Designing a minibinder against a bacterial RusA-like Holliday junction resolvase

Target sequence: MNEVQFVVPGQPVAKGRPKATKKGKLITLYTPEKTANYENLVAYAANVAMAGKTLMLGPIYLELDIRLQIPASWSQKKRQSATQGLIAATKKPDFSNILKAVEDGMNGVVYHDDSQIVEASQRKRYAETPGVVVIVRELDLESA

Starting binder sequence: SMEERIEAIREFAEEMKARGMTGPNYALLLQGYFQLQTLSPEQKERLLGSAEFFVEYLKEQMAQ

A model of the two together, with the target as the first chain:
């Protein structure tokens, strides 16, 4: 069973929509810098994990443990509760947008295309150290 | 050359260390640098290209 696990350090960043900018009379679409920078971070962490390995070609199980920074404004009591998993991370960024950014960072690095992902699980929580723990596992299933 | 590009990664890591920037991003950059020493030419290029993008990310963080 082919499996890779890695950590993307830092506060997770949601996939942002392309933004329009105007240079004179031209309108240009671009990916927001914050999103592009996070995808580069994901890609590097994934490339380090895949060093010496070949891309996964079969069906994939993907797991994310999304760890959000505990707000600095929270009391020590509330921070303690957050680290114990007692406070739900119901604020932005949303699950699907963080997943999208991580998937985009792994395209062509861990797997060829995210259509290979046939099973996924993810959780979003507060933690002392922000980041995303990523597990990618190639499943022993027949492809069609 | 590829050797010059790899040396540039090492030099940037040294600059980060000199500035006291020795957290998780620094550790991750170093891990990739050491792996570059053992990879095949094709694998080196893929990791090196990604490391160069990561360095640009880090430079932007340092400028803020």
């Amino acid at each position: 069973m082919n499996e890779v696990q890695f950590v993307v350090p830092g506060q997770p960043v949601a996939k942002g929509r392309p933004k329009a900018t105007k240079k004179g009379k031209l309108i240009t679409l671009y990916t927001p810098e914050k999103t592009a920078n996070y995808e580069n971070l994901v890609a590097y962490a994934a490339n380090v994990a895949m060093a010496g390995k070949t891309l996964m070609l079969g069906p994939i199980y993907l797991e994310l443990d999304i760890r959000l920074q505990i707000p600095a404004s929270w009391s020590q009591k509330k921070r303690q509760s957050a680290t114990q998993g007692l406070i739900a991370a119901t604020k932005k960024p949303d699950f699907s947008n963080i997943l999208k950014a991580v998937e985009d960072g792994m395209n062509g690095v861990v797997y060829h295309d995210d259509s290979q992902i046939v099973e996924a699980s993810q959780r979003k929580r507060y933690a002392e150290t922000p980041g995303v723990v990523v597990i990618v596992r190639e499943l022993d299933l027949e492809s069609a | 050359s590829m050797e010059e590009r790899i040396e540039a990664i090492r030099e940037f890591a040294e600059e980060m260390k000199a500035r006291g920037m020795t957290g998780p991003n620094y550790a991750l950059l170093l891990q990739g640098y050491f792996q570059l020493q053992t990879l095949s030419p094709e694998q080196k290029e893929r990791l090196l290209g990604s490391a160069e993008f990561f360095v640009e990310y880090l430079k932007e963080q340092m400028a803020q």

Every structure and outcome here was a computational prediction, not a laboratory measurement.

1. The first mutant, with the starting binder as the reference, was L28Y+Y33V+Q35V+F53Y. L28 had packed against target P9, Y44, A45 and V48, while Y33 grazed Y44. Q35 had hydrogen-bonded to the target's V48 backbone, and F53 lay against target N40. Following these replacements, predicted binding was far worse than the reference's. No reliable pose emerged. Tyrosine may have crowded the site at 28, though any of the four could have been responsible.

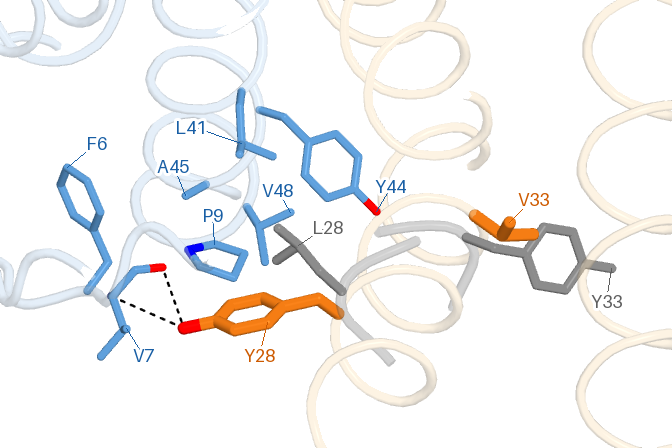
L28Y and Y33V near target P9, Y44, A45 and V48, with old side chains gray, new ones orange and target residues blue. The close-ups each come from a single predicted structure, whose polar contacts are dashed; some don't hold up in repeat predictions, and the text doesn't count them.

2. S50T+F53E+E60V altered helix 3, where S50 had hydrogen-bonded to target Y44 and N47, F53 touched N40, and E60 bonded to N37. Edited this way, the binder was predicted to bind less strongly. Its placement was uncertain, but exchanging a ring for a carboxylate at 53 plausibly cost packing.

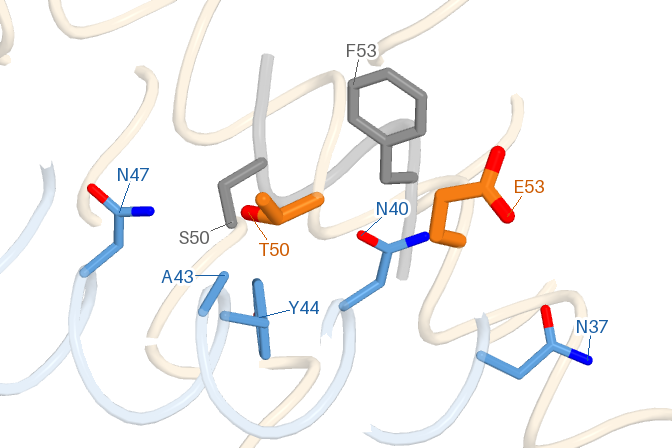
S50T and F53E with target N37, N40, A43, Y44 and N47.

3. In Q35K+L39F+A51V+E60D, the outgoing Q35 and L39 had both touched target A51, binder A51 had packed on target Y44, and E60 had bonded to N37. Against the target, this mutant performed far worse than the reference in the prediction. The model could not place it confidently; the added bulk at 39 or 51 may have fitted poorly.

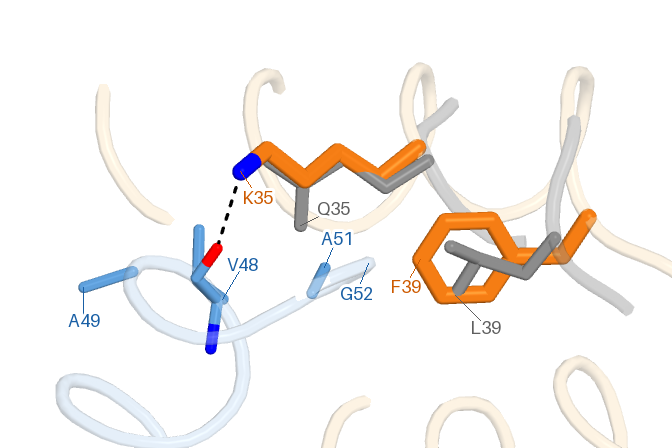
Q35K and L39F with target V48, A49, A51 and G52.

4. L28A+Q43R+Y57N changed the leucine resting on target P9, Y44, A45 and V48, along with Q43 on target G52 and Y57 on N37. Under these replacements, the modelled interface became weaker. N57 hydrogen-bonded to target N40 and R43 only brushed G52, while A28 kept Y44 alone. New contacts from binder P24 and Q61 apparently did not make up for the lost hydrophobic packing.

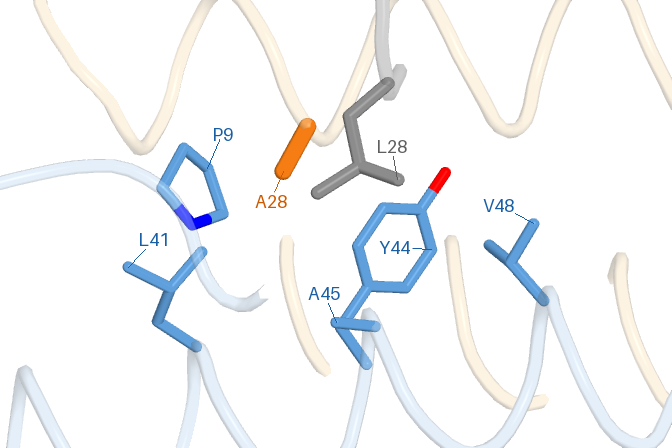
L28A with target P9, L41, Y44, A45 and V48.

5. Next came L39I+R46E+F53K+E60I. L39 had touched target A51, R46 had bonded to the K53 backbone, and F53 and E60 had met N40 and N37. When these replacements were introduced, predicted binding was greatly weakened. There was no dependable pose to inspect, although glutamate could not have donated the hydrogen bond that arginine did.

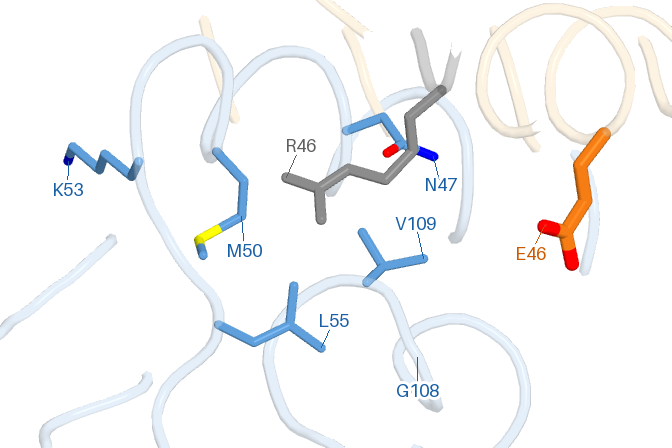
R46E, overlaid on the reference pose, near target N47, K53 and L55.

6. M21L stood alone, at a binder loop residue with no steady target contact. Following it, the target was predicted to be bound far less well than by the reference. The complex no longer settled into a confident arrangement, which the contacts did not explain.

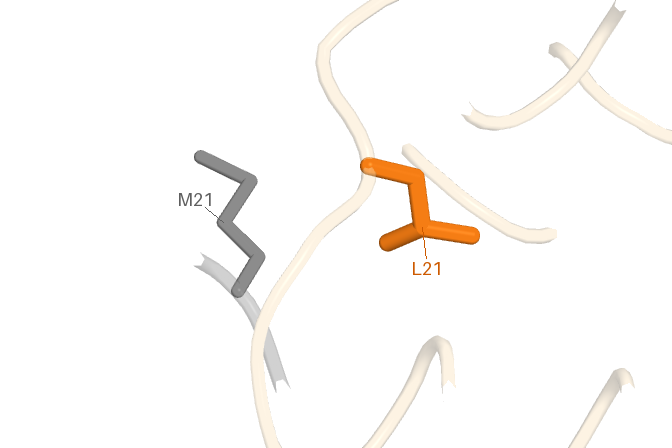
M21L, overlaid on the reference pose, with no target residue close enough to draw.

7. In R19N+T38S+L39A+S50A, R19 and T38 had made no steady contact, L39 had lain on target A51, and S50 had bonded to Y44 and N47. With these changes, the binder was expected to bind less strongly. A39 lost its contact, and A50 still packed on Y44 but made neither hydrogen bond. Shortening both side chains probably gave up useful interactions.

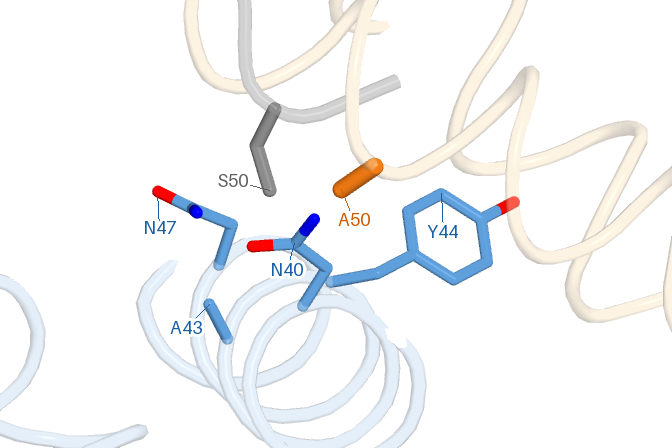
S50A with target N40, A43, Y44 and N47.

8. S50T+F53W+F54Y replaced that same serine and two phenylalanines, F53 on target N40 and F54 on L41 and Y44. This mutant performed better in the prediction and became the reference. W53 spread across target N37, N40 and L41, Y54 kept its partners, and T50 packed on Y44 without serine's hydrogen bonds. Binder L29, Q31 and G32 lost contacts. The broad indole was a plausible source of the gain, though it was not tested alone.

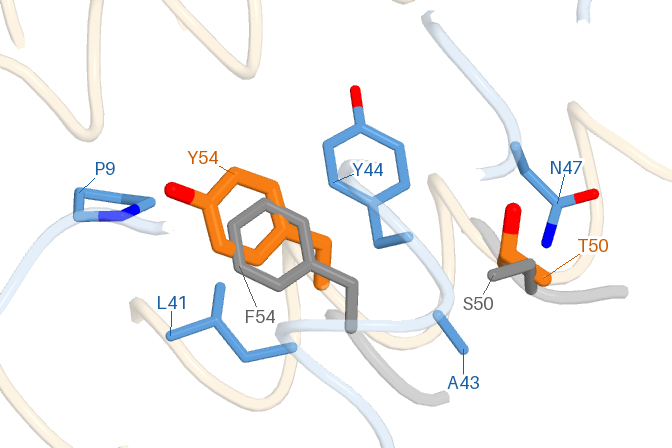
S50T and F54Y with target P9, L41, A43, Y44 and N47.

9. F12L changed a helix 1 residue that had no steady contact with the target. Under this replacement, the modelled interface became stronger, and it was carried forward. L12 also stayed out of the interface, but binder L29 regained its backbone hydrogen bond to target Y44, and T50 now packed on A43. The effect was presumably indirect, perhaps through the way the binder's helices sat together.

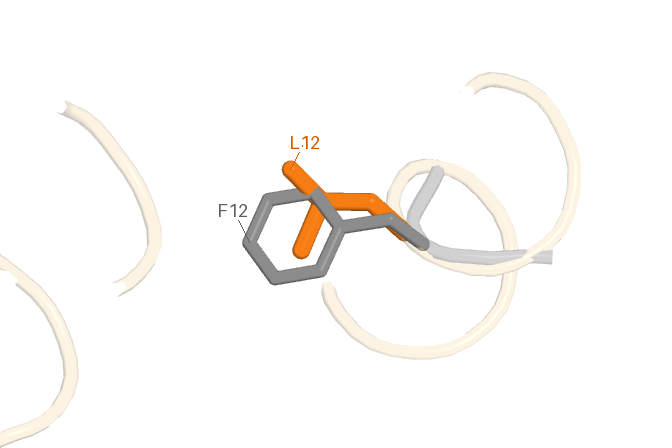
F12L, with no target residue close enough to draw.

10. P24F+L28F+L47M+Y54E involved P24, which skimmed target P9 and T129, and L28, L47 and Y54, which all packed on target Y44. When it was introduced, predicted binding fell sharply. No trustworthy pose remained. Disturbing so much of the tyrosine's surroundings, and putting a charge at 54, was a likely cause.

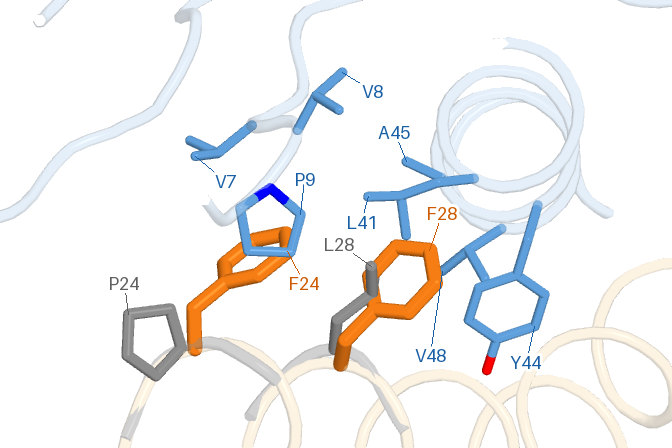
L28F and P24F, overlaid on the reference pose, near target P9, L41, Y44 and A45.

11. In L29M+Q43L+A51N+Y57S, the backbone of L29 had bonded to target Y44, and binder A51 had packed on that same residue. Q43 had grazed target G52, and Y57 had no steady partner. Following these replacements, predicted binding was much worse than the reference's. The pose was unreliable; a larger, polar residue at 51 may have suited the face of Y44 poorly.

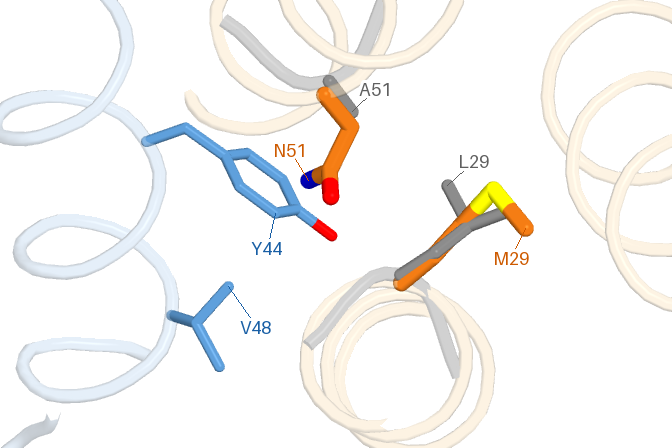
L29M and A51N, overlaid on the reference pose, with target Y44 and V48.

12. M21L+N25H+A27Q+Q35K combined two positions without steady contacts, 21 and 27, with N25 on target P9 and Q35, which bonded to the V48 backbone and touched target A51. So edited, the binder was predicted to bind more strongly, and all four replacements entered the reference. H25 packed on P9, and K35 kept target A51 but not the hydrogen bond. A ring against proline may have helped, but the contacts explained little. M21L had fared very badly alone in an earlier background, so its effect seemed to depend on context.

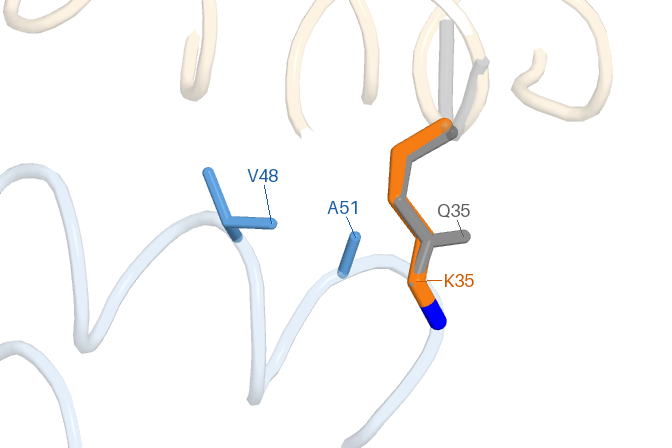
Q35K with target V48 and A51.

13. L28E+L47A+A51R+Y57F changed three residues packed around target Y44, with L47 also reaching N47 and V48, and Y57, which now lay on N37. In the prediction, this mutant performed far worse than the reference. E28 lost target A45, and A47 merely brushed N47. R51 gained a hydrogen bond to N47 as T50 lost its own, and F57 kept N37. Trading hydrophobic cover for charges around Y44 probably accounted for the drop.

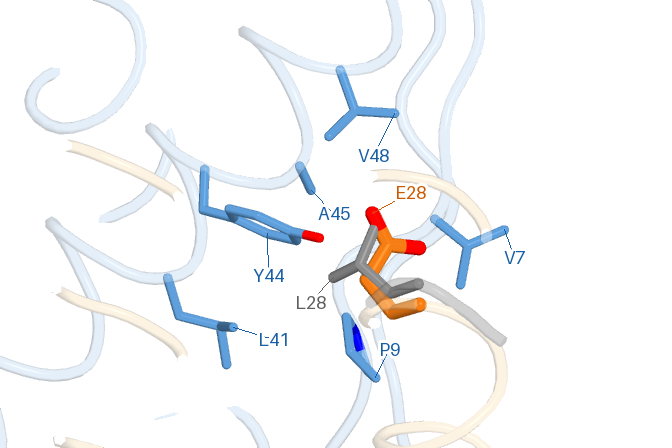
L28E with target P9, L41, Y44, A45 and V48.

14. In L28M+K35I+T50F+W53Y, L28 had covered target P9, Y44 and A45, and K35 had touched A51. T50 had packed on A43 and Y44 and bonded to N47, while W53 spanned N37, N40 and L41. Under these replacements, the modelled interface became much weaker. M28 and I35 kept their partners, but F50 reached N40 without the N47 bond, and Y53 held only N40. Binder L47 also left V48. The smaller ring at 53 and the missing hydroxyl at 50 were the likeliest costs.

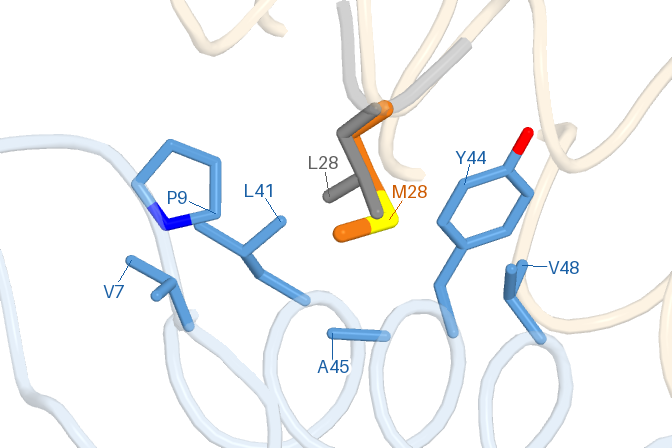
L28M with target P9, L41, Y44, A45 and V48.

15. H25L+L29I+K35A+L39Y replaced H25 on target P9, L29 at Y44, and K35 and L39 on target A51. When these were introduced, predicted binding was greatly weakened. L25 kept P9, I29 packed on Y44, and Y39 bonded to the N47 backbone, while A35 lost contact. Elsewhere, L28 lost its bond to target Y44, T50 its packing there, and L47 its contact with V48. The binder seemed to have shifted, loosening its central grip.

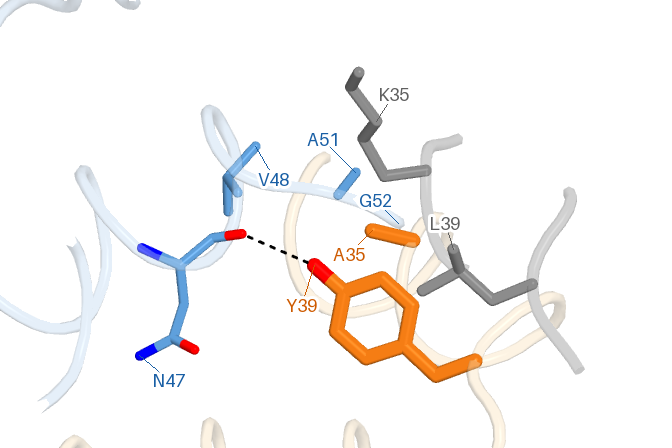
L39Y and K35A with target N47, V48, A51 and G52.

16. In L29F+Q31R+K35R+L47K, L29 had bonded to target Y44, Q31 had grazed V48, K35 had touched A51, and L47 had packed on Y44, N47 and V48. Following these replacements, predicted binding was far worse than the reference's. No convincing pose formed. Lysine at 47 would have brought a charge against a largely nonpolar patch, one plausible reason.

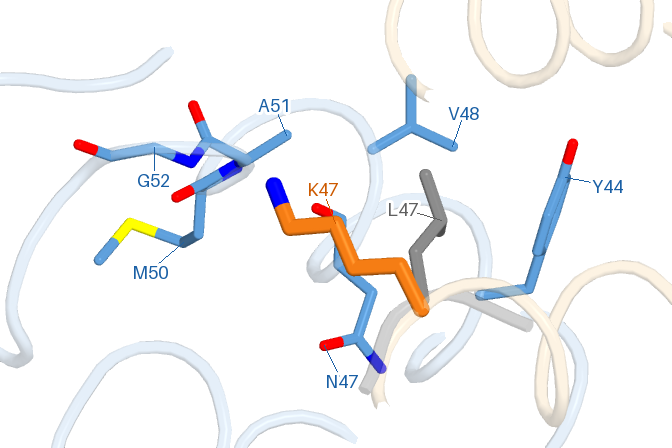
L47K, overlaid on the reference pose, near target Y44, N47 and V48.

17. H25L+L28F+T50I changed both residues packed on target P9, plus the threonine bonded to N47. With these changes, the binder was expected to bind less strongly. F28 added target L41 and I50 added N40, but L25 scarcely reached P9 and the N47 hydrogen bond disappeared. The extra packing apparently did not offset those losses.

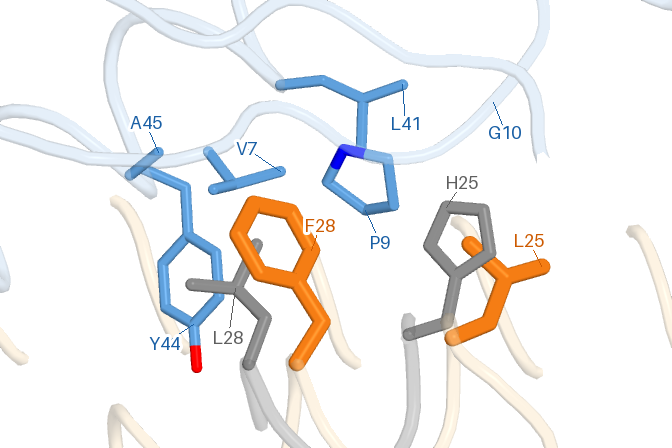
L28F and H25L with target P9, G10, L41, Y44 and A45.

18. L28M+Q31Y+T50I+Y54W altered L28, T50 and Y54, all packed on target Y44, and Q31 at the edge of V48. This mutant performed far worse than the reference in the prediction. Its pose was not dependable; larger side chains at 31, 50 and 54 may have crowded the interface.

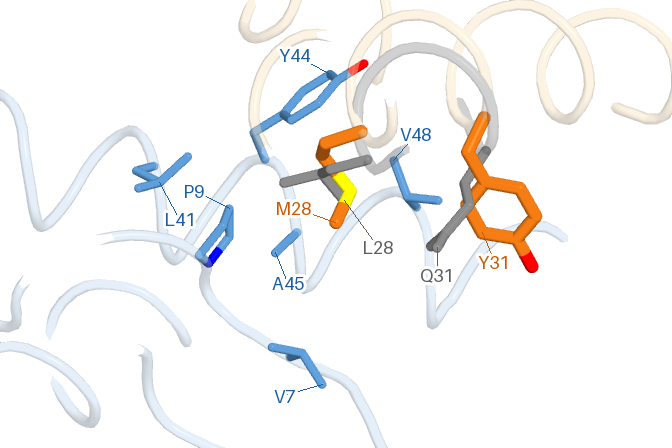
L28M and Q31Y with target P9, Y44, A45 and V48.

19. L29K changed a single residue, whose backbone had hydrogen-bonded to target Y44. Under this replacement, the modelled interface became much weaker, and the binder had no reliable placement. Lysine has the same backbone, so the leucine side chain probably mattered indirectly, perhaps by supporting helix 2 against Y44.

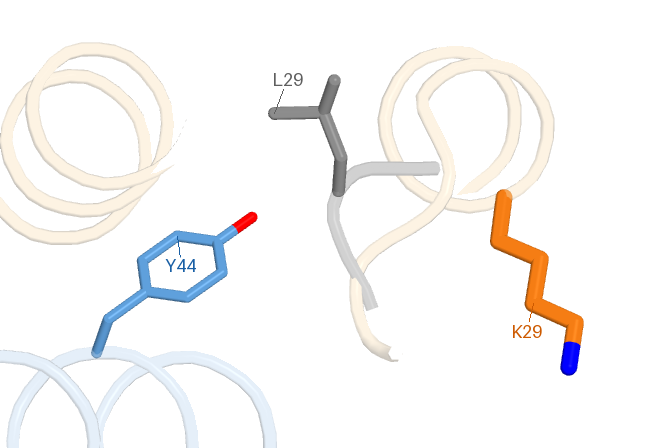
L29K, overlaid on the reference pose, with target Y44.

The best design was mutant 12, which carried F12L+M21L+N25H+A27Q+Q35K+S50T+F53W+F54Y. Its interface was confidently modelled, and it was predicted to bind far better than the start.

Final binder sequence: SMEERIEAIRELAEEMKARGLTGPHYQLLLQGYFKLQTLSPEQKERLLGTAEWYVEYLKEQMAQ

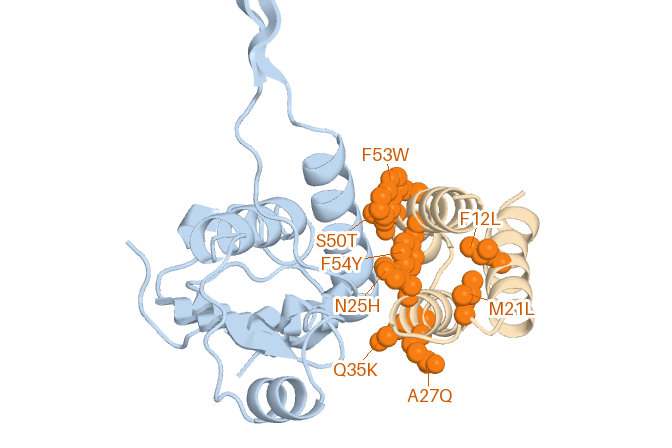
The final complex, with the target pale blue, the binder pale orange and side chains that differ from the start as orange spheres.

The predictions favored a close, mostly nonpolar fit around target Y44. Binder L28, L47, T50, A51 and Y54 packed on it, and the backbones of L28 and L29 hydrogen-bonded to it. They favored leucine at 28, 29 and 47, alanine at 51, a small hydroxyl side chain at 50 able to reach target N47, and an aromatic ring at 54. Tryptophan at 53 gave broad cover of target N37, N40 and L41, with Y57 beside N37. At the edges, H25 lay on target P9, and K35 and L39 on target A51. Away from the interface, leucine was preferred to phenylalanine at 12.

The predictions argued against charges at 28, 29, 47, 51, 53 or 54, trimming the contacting leucines, and adding bulk at 50 or 51. Of those warnings, only L29K was tested alone, so the others remained inferences from combined replacements.